# A minibinder against UPF0102 protein H9943_09415

The surface covered by this binder combined a helix near the start of the target with an exposed strand edge and the adjoining loops. The target was UPF0102 protein H9943_09415 from Oscillospiraceae, possibly a single domain of it, and the binder had 82 residues.

Target sequence: MDARTLGAYGESLAAAYYRKQGFEIITANYRTRMGEVDLIVSNGKLLIFVEVKARSRGALAPGRCAVTKSKQRRVIAAAKAYLASHPEWDCAMRFDVYEVTQRGMDYEEICIENAFMV

Starting binder: MKEEEAIALFSLFKRALEEKGVRNYEAPLEFRDGKIKLFFRVHPAGENAEEQVEFAKNLYEKYLKRLESEKNVELKFEEEIR

Here is the predicted structure of the unmutated complex.
């Protein structure tokens, strides 16, 4: 699977994961001039901003995908913009990273809760 | 159309835009009441803005236009050149 297709599939896998955990998908691909976030999900009490990282591991041992400080700032900026335009959200918030690693025909999925903070 | 399918398809569209350097756009997917809203807005600036709009239009037609026939999908495409 090429990198573009793997990334798209990873985002759909993340959405499926959060739905199984009892969350609704509120929006995807939220972008502003200052930043972007892949998924925004909620269960009514918790609003989660999700960054999805998808990788293929053809020959090397698995490694954890770190989200750079620059990317963290962009996700936080997008979250702030979203909240400013949606004042109805008065609840706990969290930033997650959803990691998808393709290993041949198999996929490993890891949800990293509270991966970074404001 | 299922939400996961829309997310995957739109992610392919987004990644194709970015591979060609088209980065001045908003394209949120919104999910409400069993409906999927796809609002795409491209707003490039600079000397290649018209070329980027034309590319985005062609890519929209390639990947997203077919969704006009889906009962639960609302599509919108907007462009703005400075």
């Amino acid at each position: 699977m090429d990198a573009r297709t793997l990334g798209a599939y990873g985002e759909s896998l993340a959405a499926a994961y959060y739905r199984k955990q009892g969350f609704e998908i509120i929006t995807a691909n939220y972008r502003t001039r200052m930043g972007e976030v892949d998924l925004i999900v909620s269960n009514g009490k918790l609003l989660i901003f999700v960054e999805v990282k998808a990788r293929s591991r053809g020959a090397l041992a698995p490694g954890r995908c770190a989200v750079t400080k620059s990317k963290q700032r962009r996700v936080i900026a997008a979250a702030k913009a979203y909240l400013a335009s949606h004042p109805e959200w008065d609840c706990a918030m969290r930033f997650d990273v959803y990691e998808v690693t393709q290993r041949g025909m198999d996929y490993e999925e890891i949800c990293i809760e509270n991966a970074f903070m404001v | 159309m299922k939400e996961e399918e829309a997310i995957a398809l739109f992610s392919l569209f987004k990644r194709a835009l970015e591979e060609k350097g088209v980065r001045n756009y908003e394209a949120p997917l919104e999910f409400r009441d069993g409906k999927i809203k796809l609002f795409f807005r491209v707003h490039p600036a600079g000397e290649n803005a018209e070329e980027q709009v034309e590319f985005a239009k062609n890519l929209y037609e390639k990947y997203l236009k077919r969704l006009e026939s889906e009962k639960n999908v609302e599509l919108k495409f907007e462009e703005e050149i400075r």

The binder laid its first helix against the target's helix and paired its first strand with the exposed edge. All structures and binding effects here were computed, and only experiments could confirm them. Each mutant was built on the best design so far, the incumbent, and compared with it. Swaps always refer to the binder.

## 1. E3V

E3V was predicted to improve binding. In the binder's first helix, glutamate had formed a salt bridge with target R19, whereas valine packed against both R19 and target I25. A small nonpolar group probably suited this spot, since arginine's stem offers a greasy surface, as isoleucine does. The mutant became the incumbent.

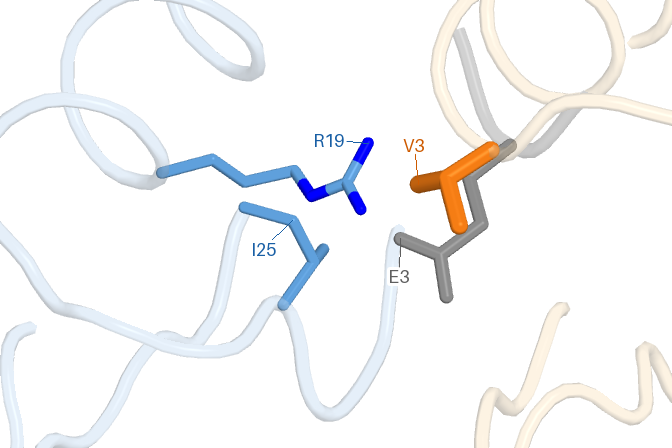
E3V beside target R19 and I25, with the old side chain gray, the new one orange and target residues blue. Only one of the repeated predictions is pictured each time, with dashes for its possible hydrogen bonds; the text follows the consensus of the predictions, so the two can differ.

## 2. Y25M

The Y25M mutant was inferior by the score. On the first strand, tyrosine had packed on target R31 and hydrogen-bonded to it, but methionine only grazed it. Binder K14 also lost its salt bridge to target E11. A flat ring may support arginine better than a flexible chain can.

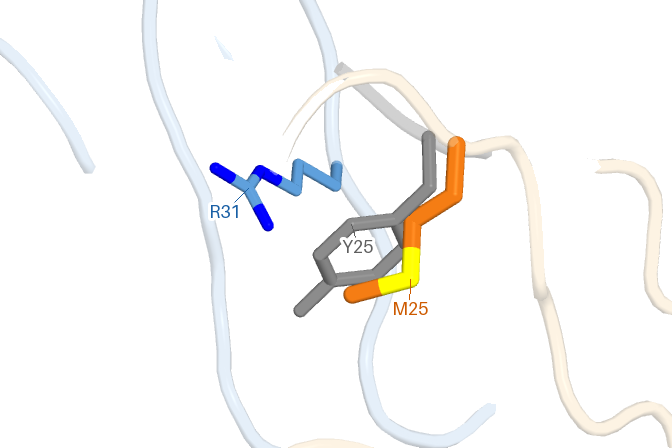
Y25M with target R31.

## 3. S11V

S11V was predicted to impair binding severely. Serine, in the first helix, had packed on target A8 and hydrogen-bonded to target E11, while valine merely rested against E11. Binder K14 and R15 both lost their salt bridges to that glutamate, and R15 came away from target R4. Valine seemed to disrupt a whole polar network, so S11 stayed.

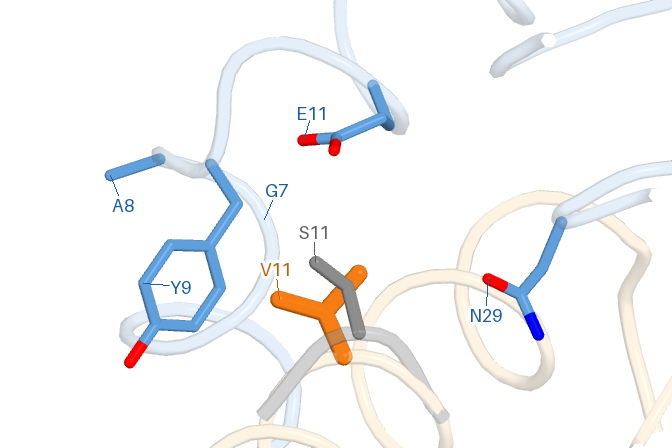
S11V among target G7, A8, Y9, E11 and N29.

## 4. E19W

With E19W, the binder was predicted to bind more weakly. Glutamate, late in the first helix, had paired with the positive charge of target R4. Tryptophan found no lasting contact, and binder L12 lost its packing on R4 too. The salt bridge may have helped hold that arginine in place.

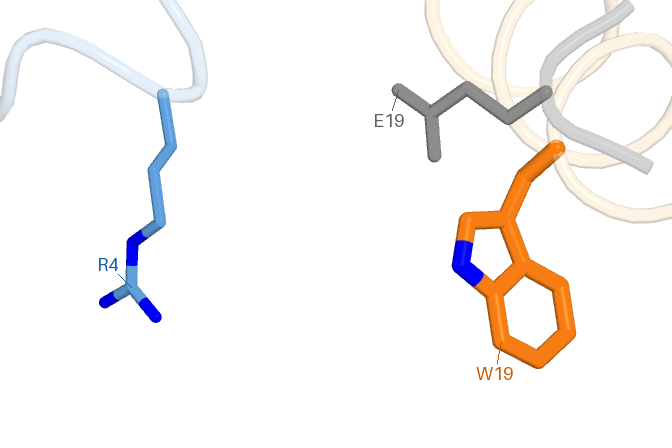
E19W with target R4.

## 5. F10R and Y25F

The predicted effect of F10R with Y25F was strongly negative. Binder F10 had packed on target N29, and Y25 had engaged target R31. The mutant could not be placed reliably on the target, so there were no new contacts to interpret, and this pair alone could not show which swap was responsible.

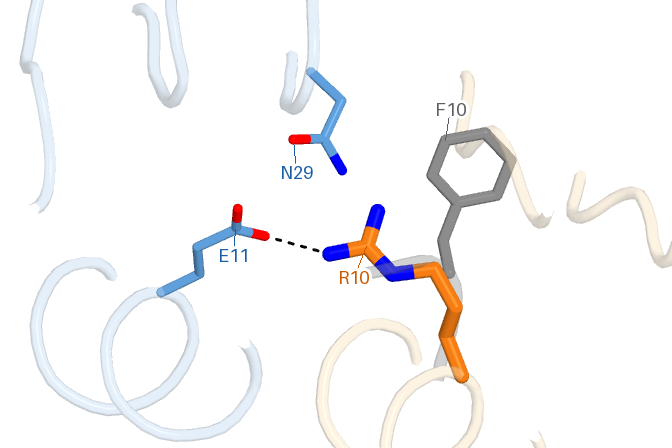
F10R with target E11 and N29.

## 6. S11T

S11T was far inferior by the score. Threonine kept serine's hydrogen bond to target E11 and its packing on target A8, and also packed on E11. Yet binder R15 again lost its salt bridge to E11, so a hydroxyl was not enough. Threonine and valine both branch close to the backbone, which suggested that this position had little room for the extra bulk.

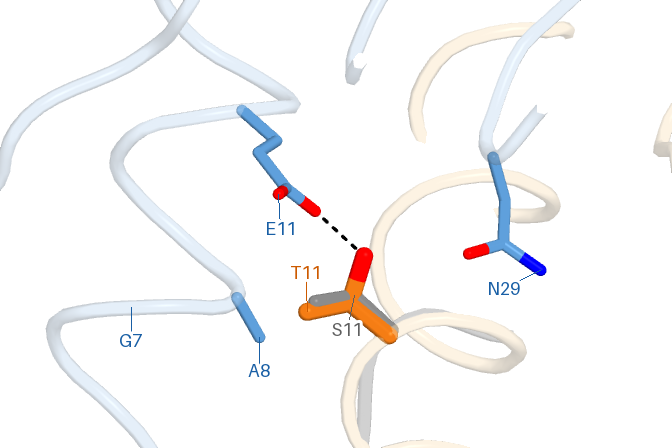
S11T among target G7, A8, E11 and N29.

## 7. L12Y

L12Y left predicted binding essentially unchanged. Leucine, in the first helix, had packed on target R4 and A8. Tyrosine kept R4 and traded A8 for T5, while binder A16 gained a contact with R4. The larger ring apparently rearranged the packing without improving it, and L12 was retained.

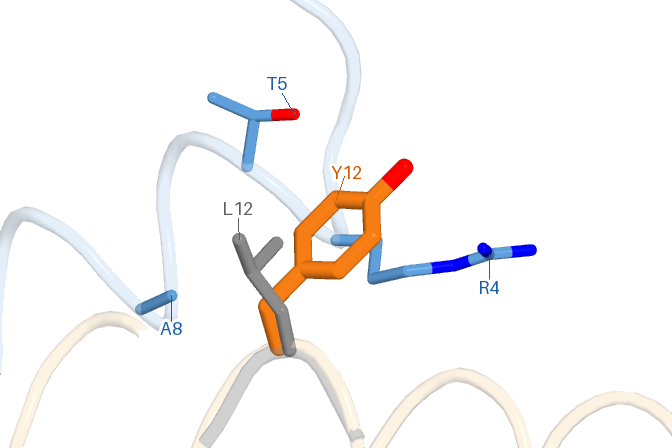
L12Y beside target R4, T5 and A8.

## 8. A8Y

The A8Y mutant was predicted to bind more tightly. The binder's alanine had scarcely reached target A8 and S12, whereas tyrosine packed across target T5, A8 and Y9. Binder Y63, in the second helix, also gained a hydrogen bond to target R4. The ring probably covered helical surface that alanine had left unused. This mutant took over as incumbent, carrying E3V and A8Y.

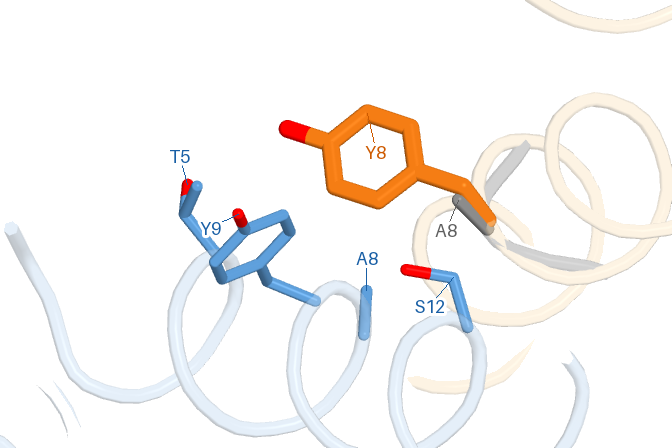
Binder swap A8Y against target T5, A8, Y9 and S12.

## 9. E30P

For E30P, the predicted effect was negative. Neither side chain made much contact with target I26 or T27, but the neighboring binder F31 lost its packing on target I25 and T27. Binder E4 also shifted its packing from target R19 to S12. Proline restricts the backbone and lacks an amide hydrogen, so it may have distorted the first strand.

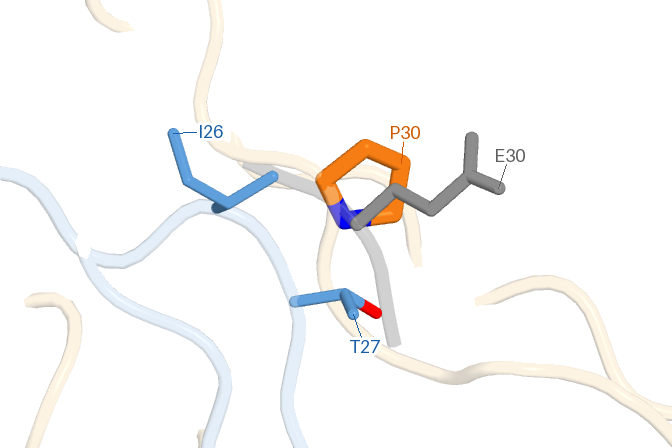
E30P near target I26 and T27.

## 10. P28D and H43F

Together, P28D and H43F were predicted to improve binding greatly. Proline, in the first strand, had only brushed target T27, A28 and N29, while aspartate packed on target Y30. In a binder loop, histidine had made no consistent contact, and phenylalanine now packed on target R33.

Elsewhere, binder R15 gained packing on target A8, and binder E19 on target R4. Against that, binder F31 lost contact with target T27, and binder E18 came close to the like-charged target E36. Removing proline may have eased strand pairing, and the ring may have suited arginine's flat end, but neither swap was tested alone. Both entered the incumbent.

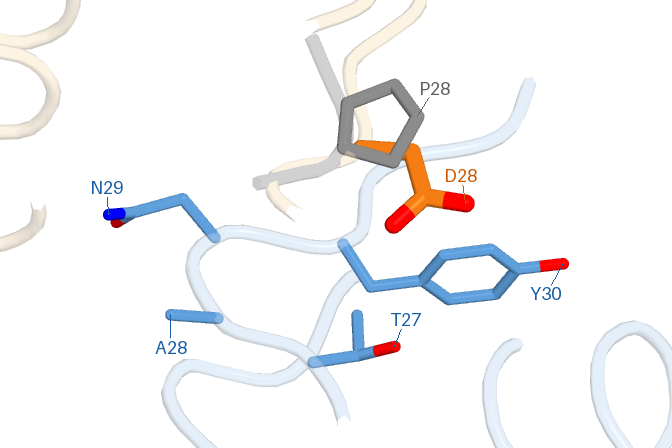
P28D beside target T27, A28, N29 and Y30.

## 11. E4S and F10H

The mutant combining E4S and F10H was predicted to bind much more weakly. Binder E4 had packed on target A16 and formed a salt bridge with R19, while F10 had rested on target N29. No trustworthy bound arrangement emerged. Both mutants that replaced F10 with a more polar residue fared this way, although each carried a second swap.

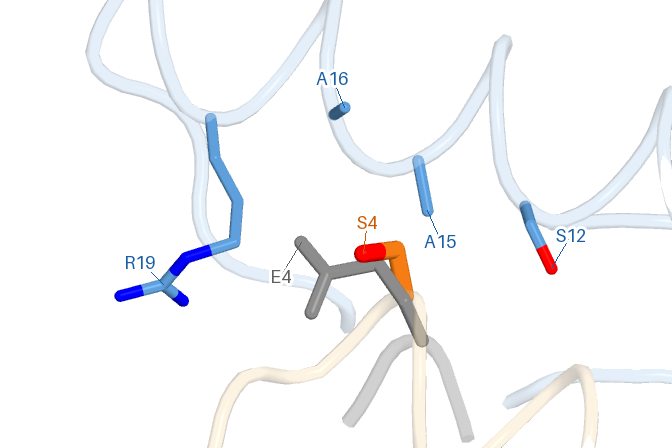
E4S with target S12, A15, A16 and R19.

## 12. N24D

The predicted effect of N24D was negligible. Neither asparagine nor aspartate held on to the target from this loop position, so the added charge apparently had no partner. Binder E26 lost its packing on target R33 without evident cost. The incumbent stood.

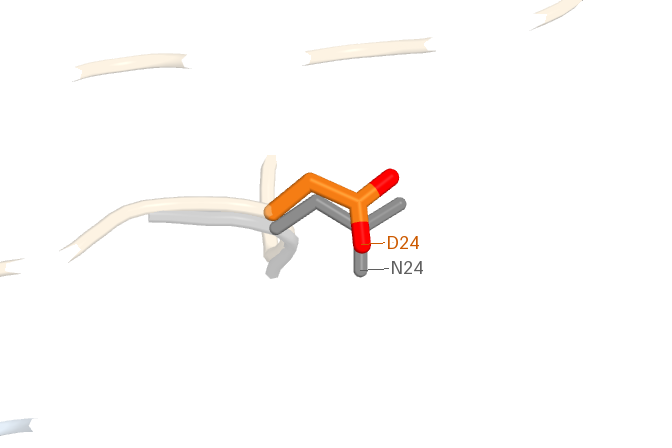
N24D, with no target residue close enough to be drawn.

## 13. A27T and R82E

A27T with R82E was level with the incumbent by the score. Threonine preserved the first strand's backbone hydrogen bond with target R31 and added a bond to the backbone of target N29. At the binder's C-terminus, glutamate formed a salt bridge with target R33, where arginine had made no stable contact. However, binder R15 lost packing on target A8, and binder E26 on R33. Gains and losses may have cancelled, and neither swap was kept.

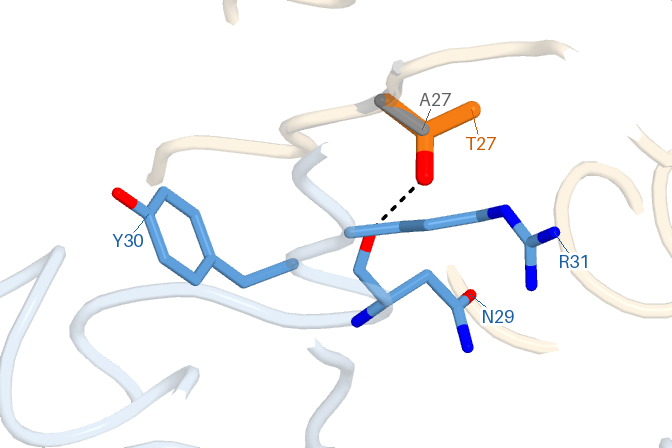
A27T beside target N29, Y30 and R31.

## 14. R82E

On its own, R82E made no appreciable difference to predicted binding. The salt bridge to target R33 appeared again, as did the loss of binder E26's packing there. An exposed ion pair at a chain end often contributes little because water competes for both charges, which might explain why the incumbent held.

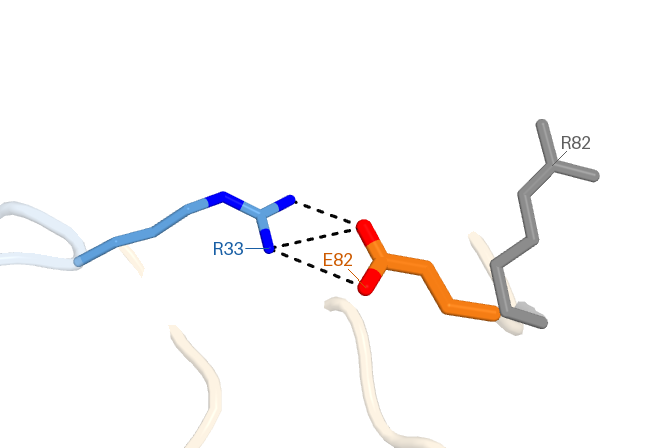
R82E with target R33.

## 15. Y25F

Y25F alone was predicted neither to improve nor to impair binding, and Y25 stayed. Phenylalanine kept both the packing on target R31 and the backbone hydrogen bond. Set beside Y25M, this suggested that the ring mattered and the hydroxyl was dispensable. It also pointed to F10R as the likelier source of trouble in mutant 5, though the incumbent had changed since then.

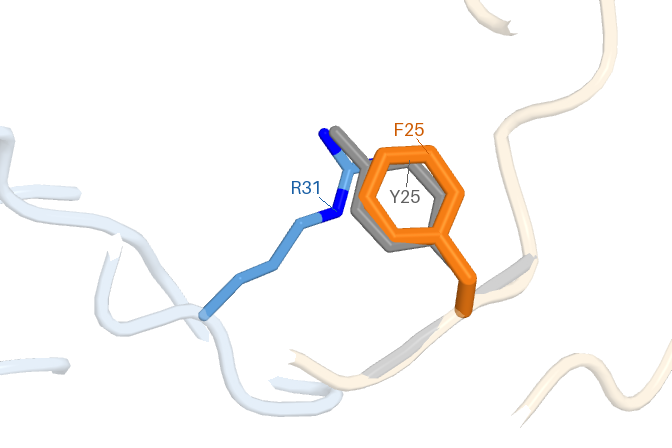
Y25F with target R31.

## 16. N24D and A27T

Pairing N24D with A27T had a neutral predicted effect. Aspartate again had no steady partner. Threonine again kept the backbone bond to target R31 and added one to the backbone of N29, while binder R15 lost its packing on target A8. The extra hydrogen bond brought no net gain, and the incumbent remained.

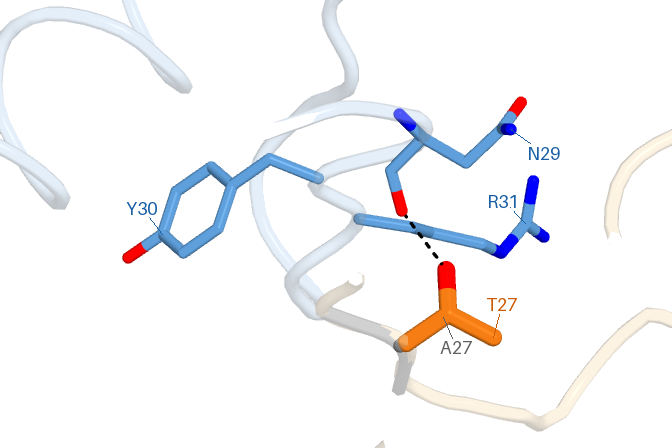
A27T with target N29, Y30 and R31.

## What the predictions favored

The best design was mutant 10, carrying E3V, A8Y, P28D and H43F. It was far superior to the start by the score, and its interface was modelled with confidence.

Final binder: MKVEEAIYLFSLFKRALEEKGVRNYEADLEFRDGKIKLFFRVFPAGENAEEQVEFAKNLYEKYLKRLESEKNVELKFEEEIR

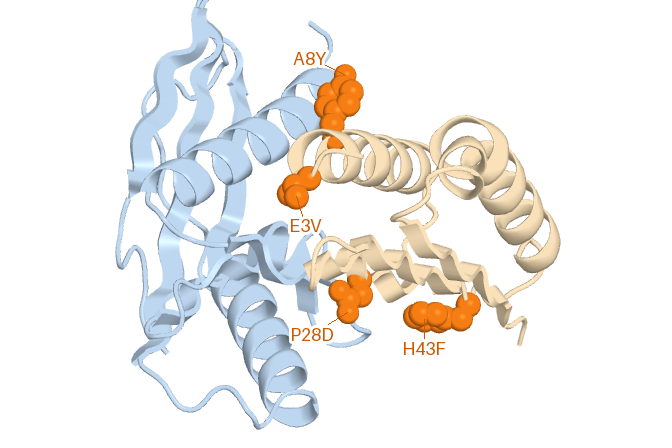
The final complex, with the target pale blue, the binder pale orange and side chains that differ from the start as orange spheres.

Along the target's helix, the predictions favored a small nonpolar residue at binder position 3, against target R19 and I25, and an aromatic ring at position 8, over target T5, A8 and Y9. Target E11 was best served by serine at binder position 11, with K14 and R15 supplying positive charges. Glutamate at binder position 19 suited target R4. Keeping binder F10 and E4 looked prudent, although neither was changed alone.

Along the strand edge, the models favored backbone pairing through binder A27, L29 and F31, with an aromatic ring at position 25 against target R31. Binder D28 and F43, reaching target Y30 and R33, were favored as a pair.

Extra polar contacts from positions 27 and 82 brought no predicted benefit. The changes to avoid were branched side chains at binder position 11, proline at 30, tryptophan at 19, methionine at 25 and probably polar replacements for F10.